# Reshaping an antibody Fv against a Nautiliaceae A/B barrel protein

The target was a stress-response A/B barrel domain-containing protein from Nautiliaceae, possibly just one domain of it.

Target sequence: MIKHVVIFKTQKNAPLNEFKKRIEDLKIYIKEIKSIEVGIDIRFDKNPSDFCVITKVENIKDLEIYATHPKHLEVIEFIKPYIKERCVVDYEK

Its site ran from His69, in a loop, along a helical stretch to Pro81, and took in Arg86 on a strand. The helical surface mixed hydrophobic residues (Pro70, Leu73, Ile76) with acidic ones (Glu74, Glu77) and basic ones (Lys71, Lys80).

The binder was a 234-residue antibody Fv, numbered here sequentially along each chain.

Starting design: VH: EVQLVESGGGLVQPKGSLKLSCAASGFTFSKYFMNWVRQAPGKGLEWVARISAGSSDPATYYADSVKDRFTISRDDSQSMLYLQMNNLKTEDTAMYYCVRAEARYDGYYLIGYFDYWGQGTLVTVSA VL: DIQMTQSTSSLSASLGDRVTISCRASQDISNNLNWYQQKPDGTVKVLIYYADKLQSGVPSRFSGSGSGTDYSLTISNLEQEDIATYFCQQYYTFPFTFGGGTKLEIK

The two are predicted to dock like this:
Amino acid sequence: MIKHVVIFKTQKNAPLNEFKKRIEDLKIYIKEIKSIEVGIDIRFDKNPSDFCVITKVENIKDLEIYATHPKHLEVIEFIKPYIKERCVVDYEK
Amino acid sequence: EVQLVESGGGLVQPKGSLKLSCAASGFTFSKYFMNWVRQAPGKGLEWVARISAGSSDPATYYADSVKDRFTISRDDSQSMLYLQMNNLKTEDTAMYYCVRAEARYDGYYLIGYFDYWGQGTLVTVSA
Amino acid sequence: DIQMTQSTSSLSASLGDRVTISCRASQDISNNLNWYQQKPDGTVKVLIYYADKLQSGVPSRFSGSGSGTDYSLTISNLEQEDIATYFCQQYYTFPFTFGGGTKLEIK
């Protein structure tokens, strides 16, 4: 199993709840997704990020299928104008 | 060999309707975002509409100038793209291109561009 | 909407010349800038994508540069087949808008 974790900083006007809905809905279209979750920051610590995406897939091949899937690309196109920073870690579990 | 062949253009009166078709071959049609781009005589290029891929209910997007009058659709089993044009206006007169979008994400860049264009079909809206 | 401006609408040059076509976006588009060639017969193809990446099968005499709001297409060693209109286009956000085009003629 692989966890794909992405953390985003966004512009202030980013519609984070709509991002959450569209990203989590990817599970409907992409069977390789074992689980997907969007977390929106609630603590507002110093220098916080705004939201994260945690995606679980079986292996690296399935991560590539997820990453190149047309529904995933559509979501990335929607969020792209609002994103300031992106950090990622992929790890085995 | 990727091929995109448009048809259905012609002469139509204002407030009329017309349906454009695009036959696609040489690639897995269902995996690609598809677009219509138009060019009025002697003018530049204008993006008209996009239909996404990867589902039976793909997202659609329209330029404001055609919103609520035009409907983009696709039939993945026949590899066909369509544009239903209703309530046509003289400013809709243009060559209409069927266009494939290449899109990919390499972890750093989201890259998108129109990699294959058909030859176009001419729509003339004239009283 | 992001406006794309090609300030030069027509350009005349000689065979073998080096020409540069400019394109300006009304806001930062983070290199999401493509260049298209439209031949006189209406045929359209992509030359450059993501500001500076050369499409497969396009001659290396075509190159792209720029960032932020300011982008350029350069054609070195101009050939007869390069007679065309060149359009820039942003792929940053909907609607995907084009520049007005720059018509290149060989004198």

Every structure and binding effect described here was predicted by computation, not measured. Each step altered the incumbent, the best design up to that point, and was compared with it. Residues labelled heavy-chain or light-chain belong to the antibody.

## Step 1: heavy-chain K31S

Predicted binding was weaker with K31S. Heavy-chain Lys31, in CDR-H1, had only grazed target Pro70, and the serine variant could not be placed reliably. So faint a contact did not explain the loss.

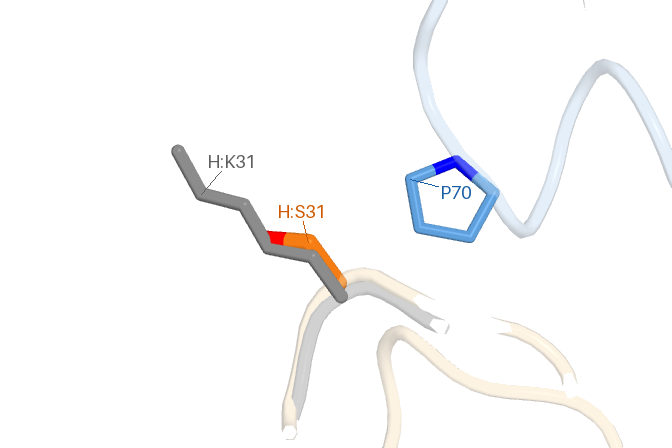
Heavy-chain K31S beside target Pro70, with the old side chain gray, the new one orange and target residues blue. Here and below, any dashes link polar atoms that lie close in one sampled model; the text follows the consensus of the predictions, so the two can differ.

## Step 2: heavy-chain G54D and G107D

The calculation disfavored G54D with G107D. Heavy-chain Gly54, in CDR-H2, had brushed target His69, Pro70 and Lys71, while heavy-chain Gly107, in CDR-H3, had hydrogen-bonded to target Arg86 through its backbone. Despite the basic neighbors, the aspartates yielded no dependable complex. Either loop may have needed glycine's compactness or backbone freedom.

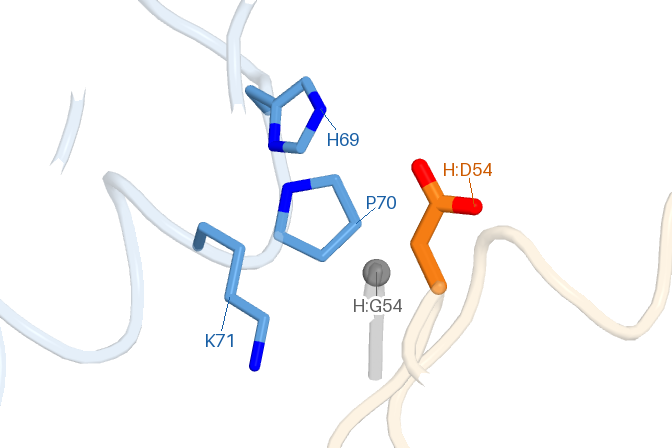
Heavy-chain G54D near target His69, Pro70 and Lys71.

## Step 3: heavy-chain F33Y and Y105I, light-chain T93I

Computed binding went down with F33Y, Y105I and T93I. Heavy-chain Phe33, in CDR-H1, had rested on target Pro70, Leu73, Glu74 and Glu77. Heavy-chain Tyr105, in CDR-H3, had lain against target Ile76 and hydrogen-bonded to Arg86, whereas light-chain Thr93, in CDR-L3, had hardly reached target Pro81. The variant's placement was uncertain; disturbing either aromatic contact could have been responsible.

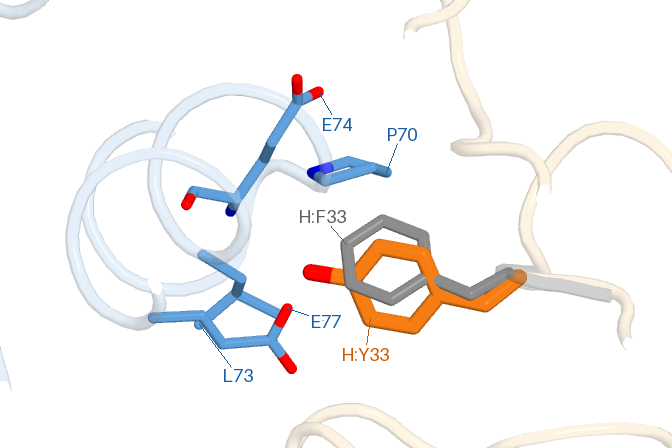
Heavy-chain F33Y, overlaid on the earlier pose, with target Pro70, Leu73, Glu74 and Glu77.

## Step 4: heavy-chain A53E

A53E alone weakened predicted binding. The methyl group of heavy-chain Ala53, in CDR-H2, had sat against target Pro70, and no reliable arrangement emerged with glutamate. A longer, charged side chain probably suited that close, nonpolar contact poorly.

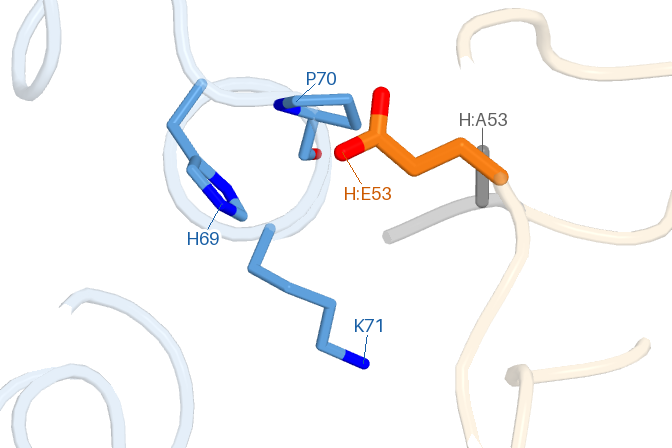
Heavy-chain A53E, overlaid on the earlier pose, with target His69, Pro70 and Lys71.

## Step 5: heavy-chain G107A and L110G

The pairing of G107A and L110G was disfavored by the calculation. Heavy-chain Leu110, in CDR-H3, had covered target Ile76, Glu77 and Lys80 and made a backbone hydrogen bond to that lysine. The variant's binding mode was unresolved. Removing the leucine side chain plausibly left a gap, although alanine might also have disturbed the backbone bond from heavy-chain Gly107 to target Arg86.

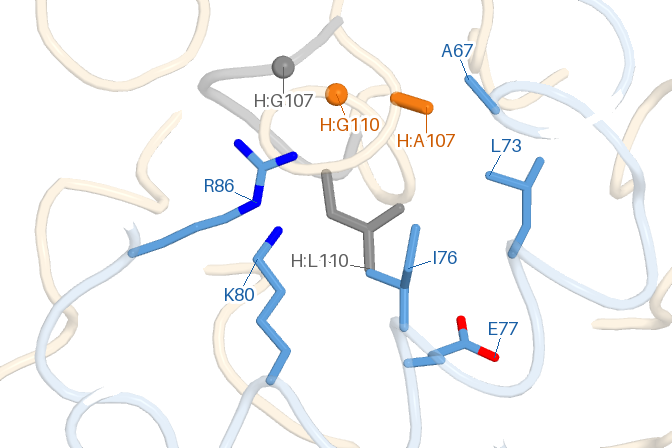
Heavy-chain L110G and G107A with target residues including Ile76, Glu77, Lys80 and Arg86.

## Step 6: heavy-chain F33K and R104W

With F33K and R104W, computed binding fell. Lysine replaced the broad ring that heavy-chain Phe33 had laid on the helix, and tryptophan replaced heavy-chain Arg104, a CDR-H3 residue that had skimmed target Leu73. No trustworthy complex resulted. A positive charge near target Glu74 and Glu77 may have been a poor trade for packing, but the substitutions were not separated.

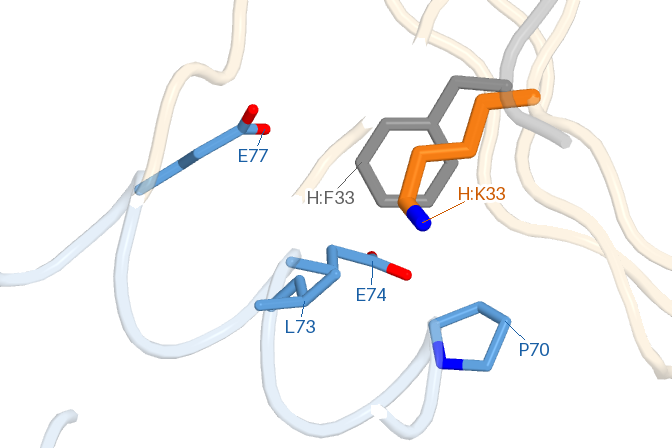
Heavy-chain F33K, overlaid on the earlier pose, with target Pro70, Leu73, Glu74 and Glu77.

## Step 7: heavy-chain R104N and Y105F, light-chain Y92R

Predicted binding was weaker after R104N, Y105F and Y92R. Heavy-chain Arg104 had made little contact, and heavy-chain Tyr105 gave up its hydroxyl, a possible partner for target Arg86. Light-chain Tyr92, in CDR-L3, had leaned on target Lys80 and Pro81, so arginine there might have been repelled by the lysine. Without a credible pose, the cause stayed open.

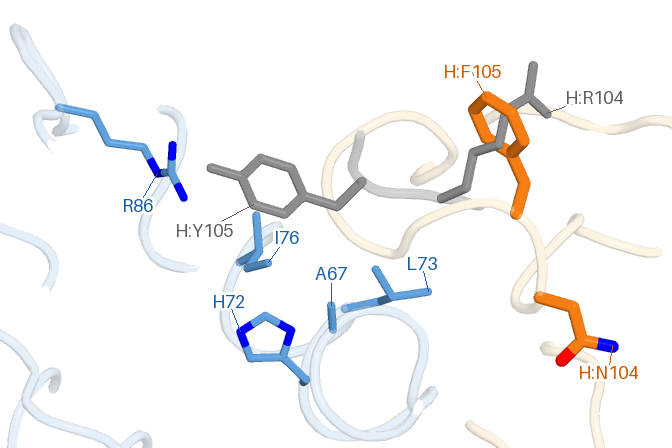
Heavy-chain Y105F and R104N, overlaid on the earlier pose, with target residues including Leu73, Ile76 and Arg86.

## Step 8: heavy-chain S55Y

The calculation disfavored S55Y. Heavy-chain Ser55, in CDR-H2, had nestled against target Tyr29, and the variant could not be positioned with confidence. The much larger ring may have crowded this edge of the site. The starting design remained the incumbent.

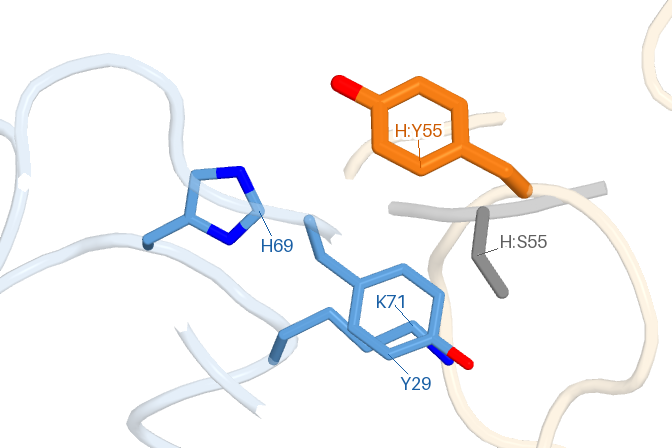
Heavy-chain S55Y near target Tyr29, His69 and Lys71.

## Step 9: heavy-chain L110F

Computed binding went up with L110F, which was carried forward. Heavy-chain Phe110 kept the leucine's packing against target Ile76, Glu77 and Lys80 and extended it to Leu73, although the backbone hydrogen bond to Lys80 was no longer seen. The ring probably covered the hydrophobic residues and the nonpolar stems of the charged ones more fully.

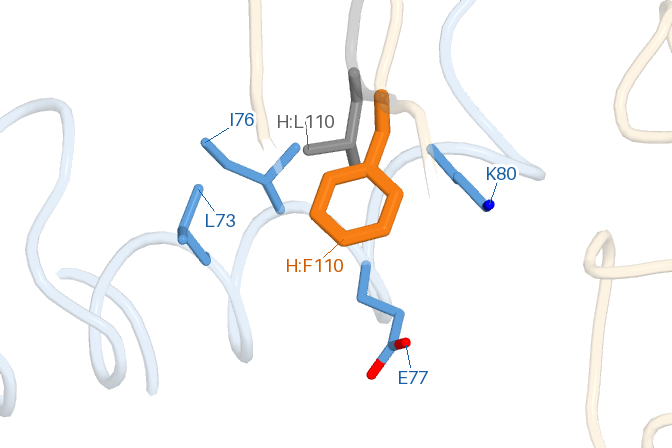
Heavy-chain L110F with target Leu73, Ile76, Glu77 and Lys80.

## Step 10: heavy-chain A53G, light-chain N32E

Together, A53G and N32E were favored by the calculation and entered the incumbent. In CDR-L1, light-chain Glu32 formed a salt bridge with target Lys80 where asparagine had made a hydrogen bond. Heavy-chain Gly53 kept only a glancing contact with target Pro70, while heavy-chain Ser52 and the Ala59 backbone hydrogen-bonded to target Glu74.

Elsewhere, heavy-chain Ser55 left target Tyr29, heavy-chain Tyr105 lost its bond to target Arg86, and heavy-chain Phe110 slipped off target Leu73. The charge pairing was a plausible source of the gain, but it was not tested alone.

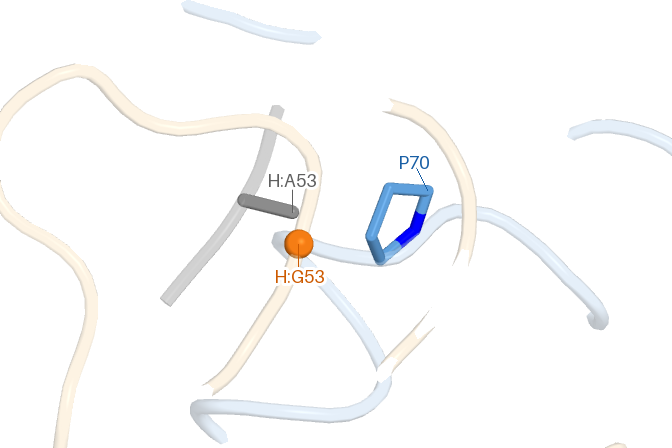
Heavy-chain A53G beside target Pro70.

## Step 11: heavy-chain G53T and Y109I

Predicted binding was much weaker with G53T and Y109I. Heavy-chain Gly53 had only brushed target Pro70, as heavy-chain Tyr109 in CDR-H3 had target Arg86, and the variant lacked a reliable pose. Those light contacts did not account for so large a drop; either branched side chain might have distorted its loop.

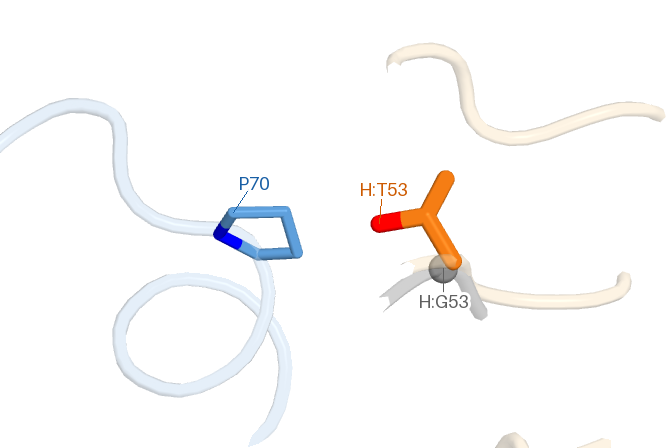
Heavy-chain G53T beside target Pro70.

## Step 12: heavy-chain F110L

The reversal F110L sent computed binding sharply down. In the incumbent, heavy-chain Phe110 had bridged target Ile76, Lys80 and Arg86; with leucine, no convincing complex was found. This agreed with step 9 and suggested that the site needed the ring's wider surface.

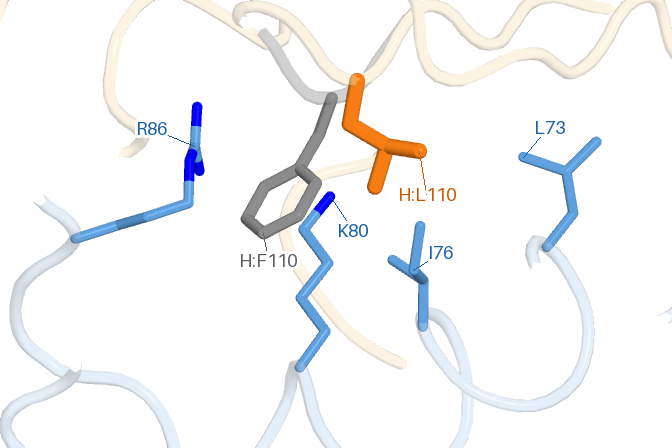
Heavy-chain F110L with target Leu73, Ile76, Lys80 and Arg86.

## Step 13: heavy-chain A103L and Y105F, light-chain S30N

The calculation favored A103L, Y105F and S30N, and all three were kept. The pose shifted. Heavy-chain Tyr105 had packed against target His72 and Ile76, with a backbone hydrogen bond to Ala67; phenylalanine instead lay against Ile76 and Arg86. Heavy-chain Leu103, in CDR-H3, grazed target Leu73 and Glu77, where alanine had grazed Thr68 and Leu73. Light-chain position 30, in CDR-L1, made no lasting contact before or after.

Heavy-chain Asp57 gained hydrogen bonds to target Tyr29 and Lys71, and heavy-chain Phe110 traded target Arg86 for Glu77. Heavy-chain Arg104 lost a salt bridge to target Glu64, and heavy-chain Tyr108 a backbone bond to target Arg86. Y105F had also been in the disfavored step 7, so the gain was best assigned to the combination.

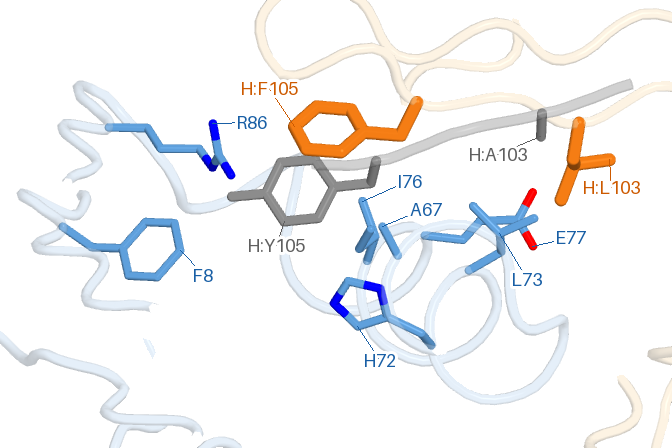
Heavy-chain Y105F and A103L with target residues including Leu73, Ile76, Glu77 and Arg86.

## Step 14: light-chain Y92W

Y92W lowered computed binding. Light-chain Trp92 retained the backbone hydrogen bond to target Lys80 and packed against Lys80 and Pro81, but lacked tyrosine's hydrogen bond to the Pro81 backbone. Light-chain Tyr91 gained a bond to target Glu77, while heavy-chain Ala59 lost its hold on target Glu74. The extra packing apparently did not repay the lost polar contacts.

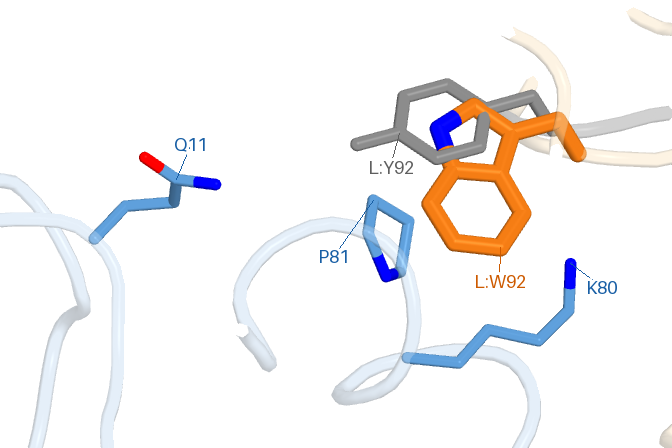
Light-chain Y92W with target Gln11, Lys80 and Pro81.

## Step 15: heavy-chain S52N and L103F, light-chain F96Y

Predicted binding was weaker for S52N, L103F and F96Y. Heavy-chain Asn52, in CDR-H2, kept serine's hydrogen bond to target Glu74 but not its packing. Heavy-chain Phe103 and light-chain Tyr96, in CDR-L3, both pressed on target Glu77, which their predecessors had scarcely reached, and the tyrosine hydrogen-bonded to it. However, heavy-chain Phe33 came off target Pro70, and heavy-chain Asp57 lost its bonds to target Tyr29 and Lys71. The added bulk may have levered the antibody away from that end of the helix.

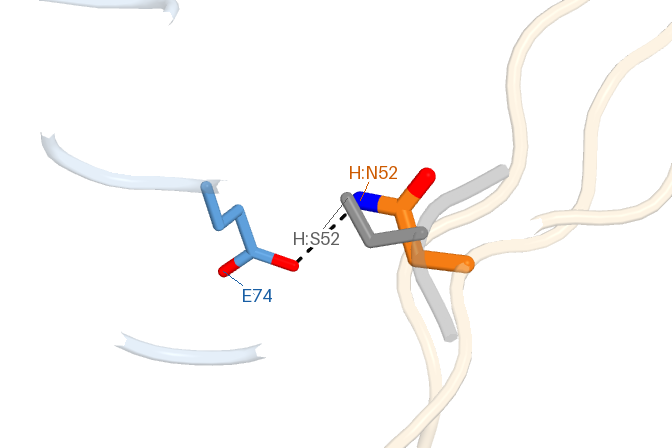
Heavy-chain S52N beside target Glu74.

## Step 16: heavy-chain G53A and G112N, light-chain F94K

Computed binding rose with G53A, G112N and F94K, and the variant became the incumbent. In CDR-L3, light-chain Lys94 made a salt bridge with target Glu77, against which phenylalanine had merely packed. Heavy-chain Ala53 restored packing on target Pro70, and heavy-chain Asn112, in CDR-H3, lightly touched target Glu77 where glycine had made no steady contact.

Heavy-chain Ser55 left target Lys71, and heavy-chain Asp57 lost its bonds to target Tyr29 and Lys71. The new charge pair and restored methyl contact may have outweighed those losses, though neither was isolated.

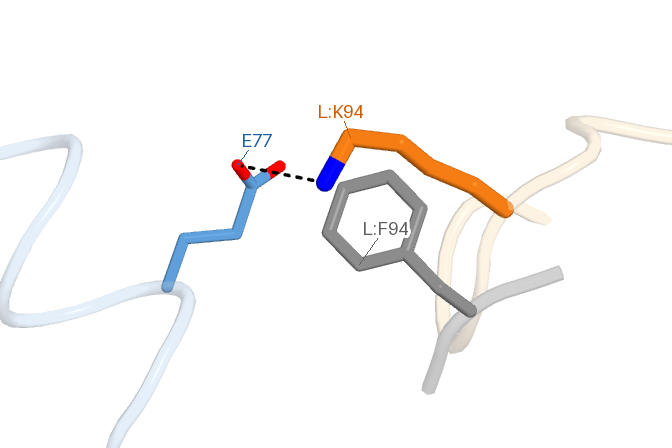
Light-chain F94K beside target Glu77.

## The resulting design

The step 16 design was the best overall, with a confidently modelled interface and far stronger predicted binding than the start. It carried heavy-chain A103L, Y105F, L110F and G112N, and light-chain S30N, N32E and F94K.

Final design: VH: EVQLVESGGGLVQPKGSLKLSCAASGFTFSKYFMNWVRQAPGKGLEWVARISAGSSDPATYYADSVKDRFTISRDDSQSMLYLQMNNLKTEDTAMYYCVRAELRFDGYYFINYFDYWGQGTLVTVSA VL: DIQMTQSTSSLSASLGDRVTISCRASQDINNELNWYQQKPDGTVKVLIYYADKLQSGVPSRFSGSGSGTDYSLTISNLEQEDIATYFCQQYYTKPFTFGGGTKLEIK

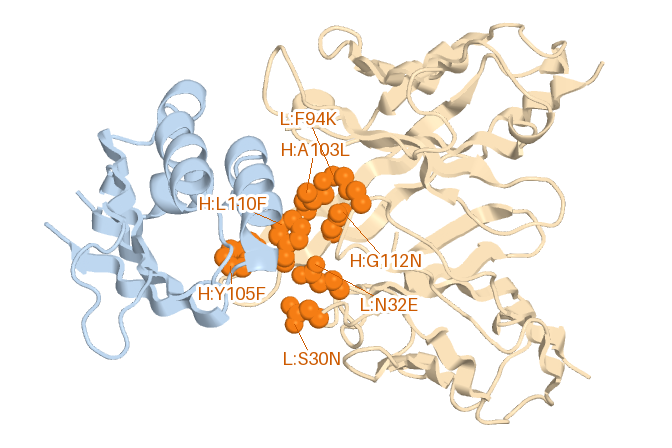
The whole final complex, with the target pale blue, the binder pale orange and side chains that differ from the start as orange spheres.

## What this target wants from a binder

The predictions favored aromatic cover along the helix. The firmest evidence was for heavy-chain Phe110, over target Ile76, Glu77 and Lys80, which outperformed leucine in both direct comparisons. Heavy-chain Phe105 lay on target Ile76 and Arg86, and heavy-chain Phe33 on target Pro70 and Glu74.

Around that core, the favored designs matched charges: light-chain Glu32 to target Lys80, and light-chain Lys94 and heavy-chain Arg50 to target Glu77. The two introduced charges were tested only alongside other substitutions. Hydrogen bonds from heavy-chain Ser52 to target Glu74, the heavy-chain Gly107 backbone to target Arg86, and the light-chain Tyr92 backbone to target Lys80 completed the interface.

The calculation preferred small residues in CDR-H2, with alanine or glycine at heavy-chain position 53. Substitutions to avoid on their own evidence were heavy-chain K31S, A53E, S55Y and F110L, and light-chain Y92W. Every variant that replaced heavy-chain Phe33 or Gly107 was also disfavored, although always in combination with other changes.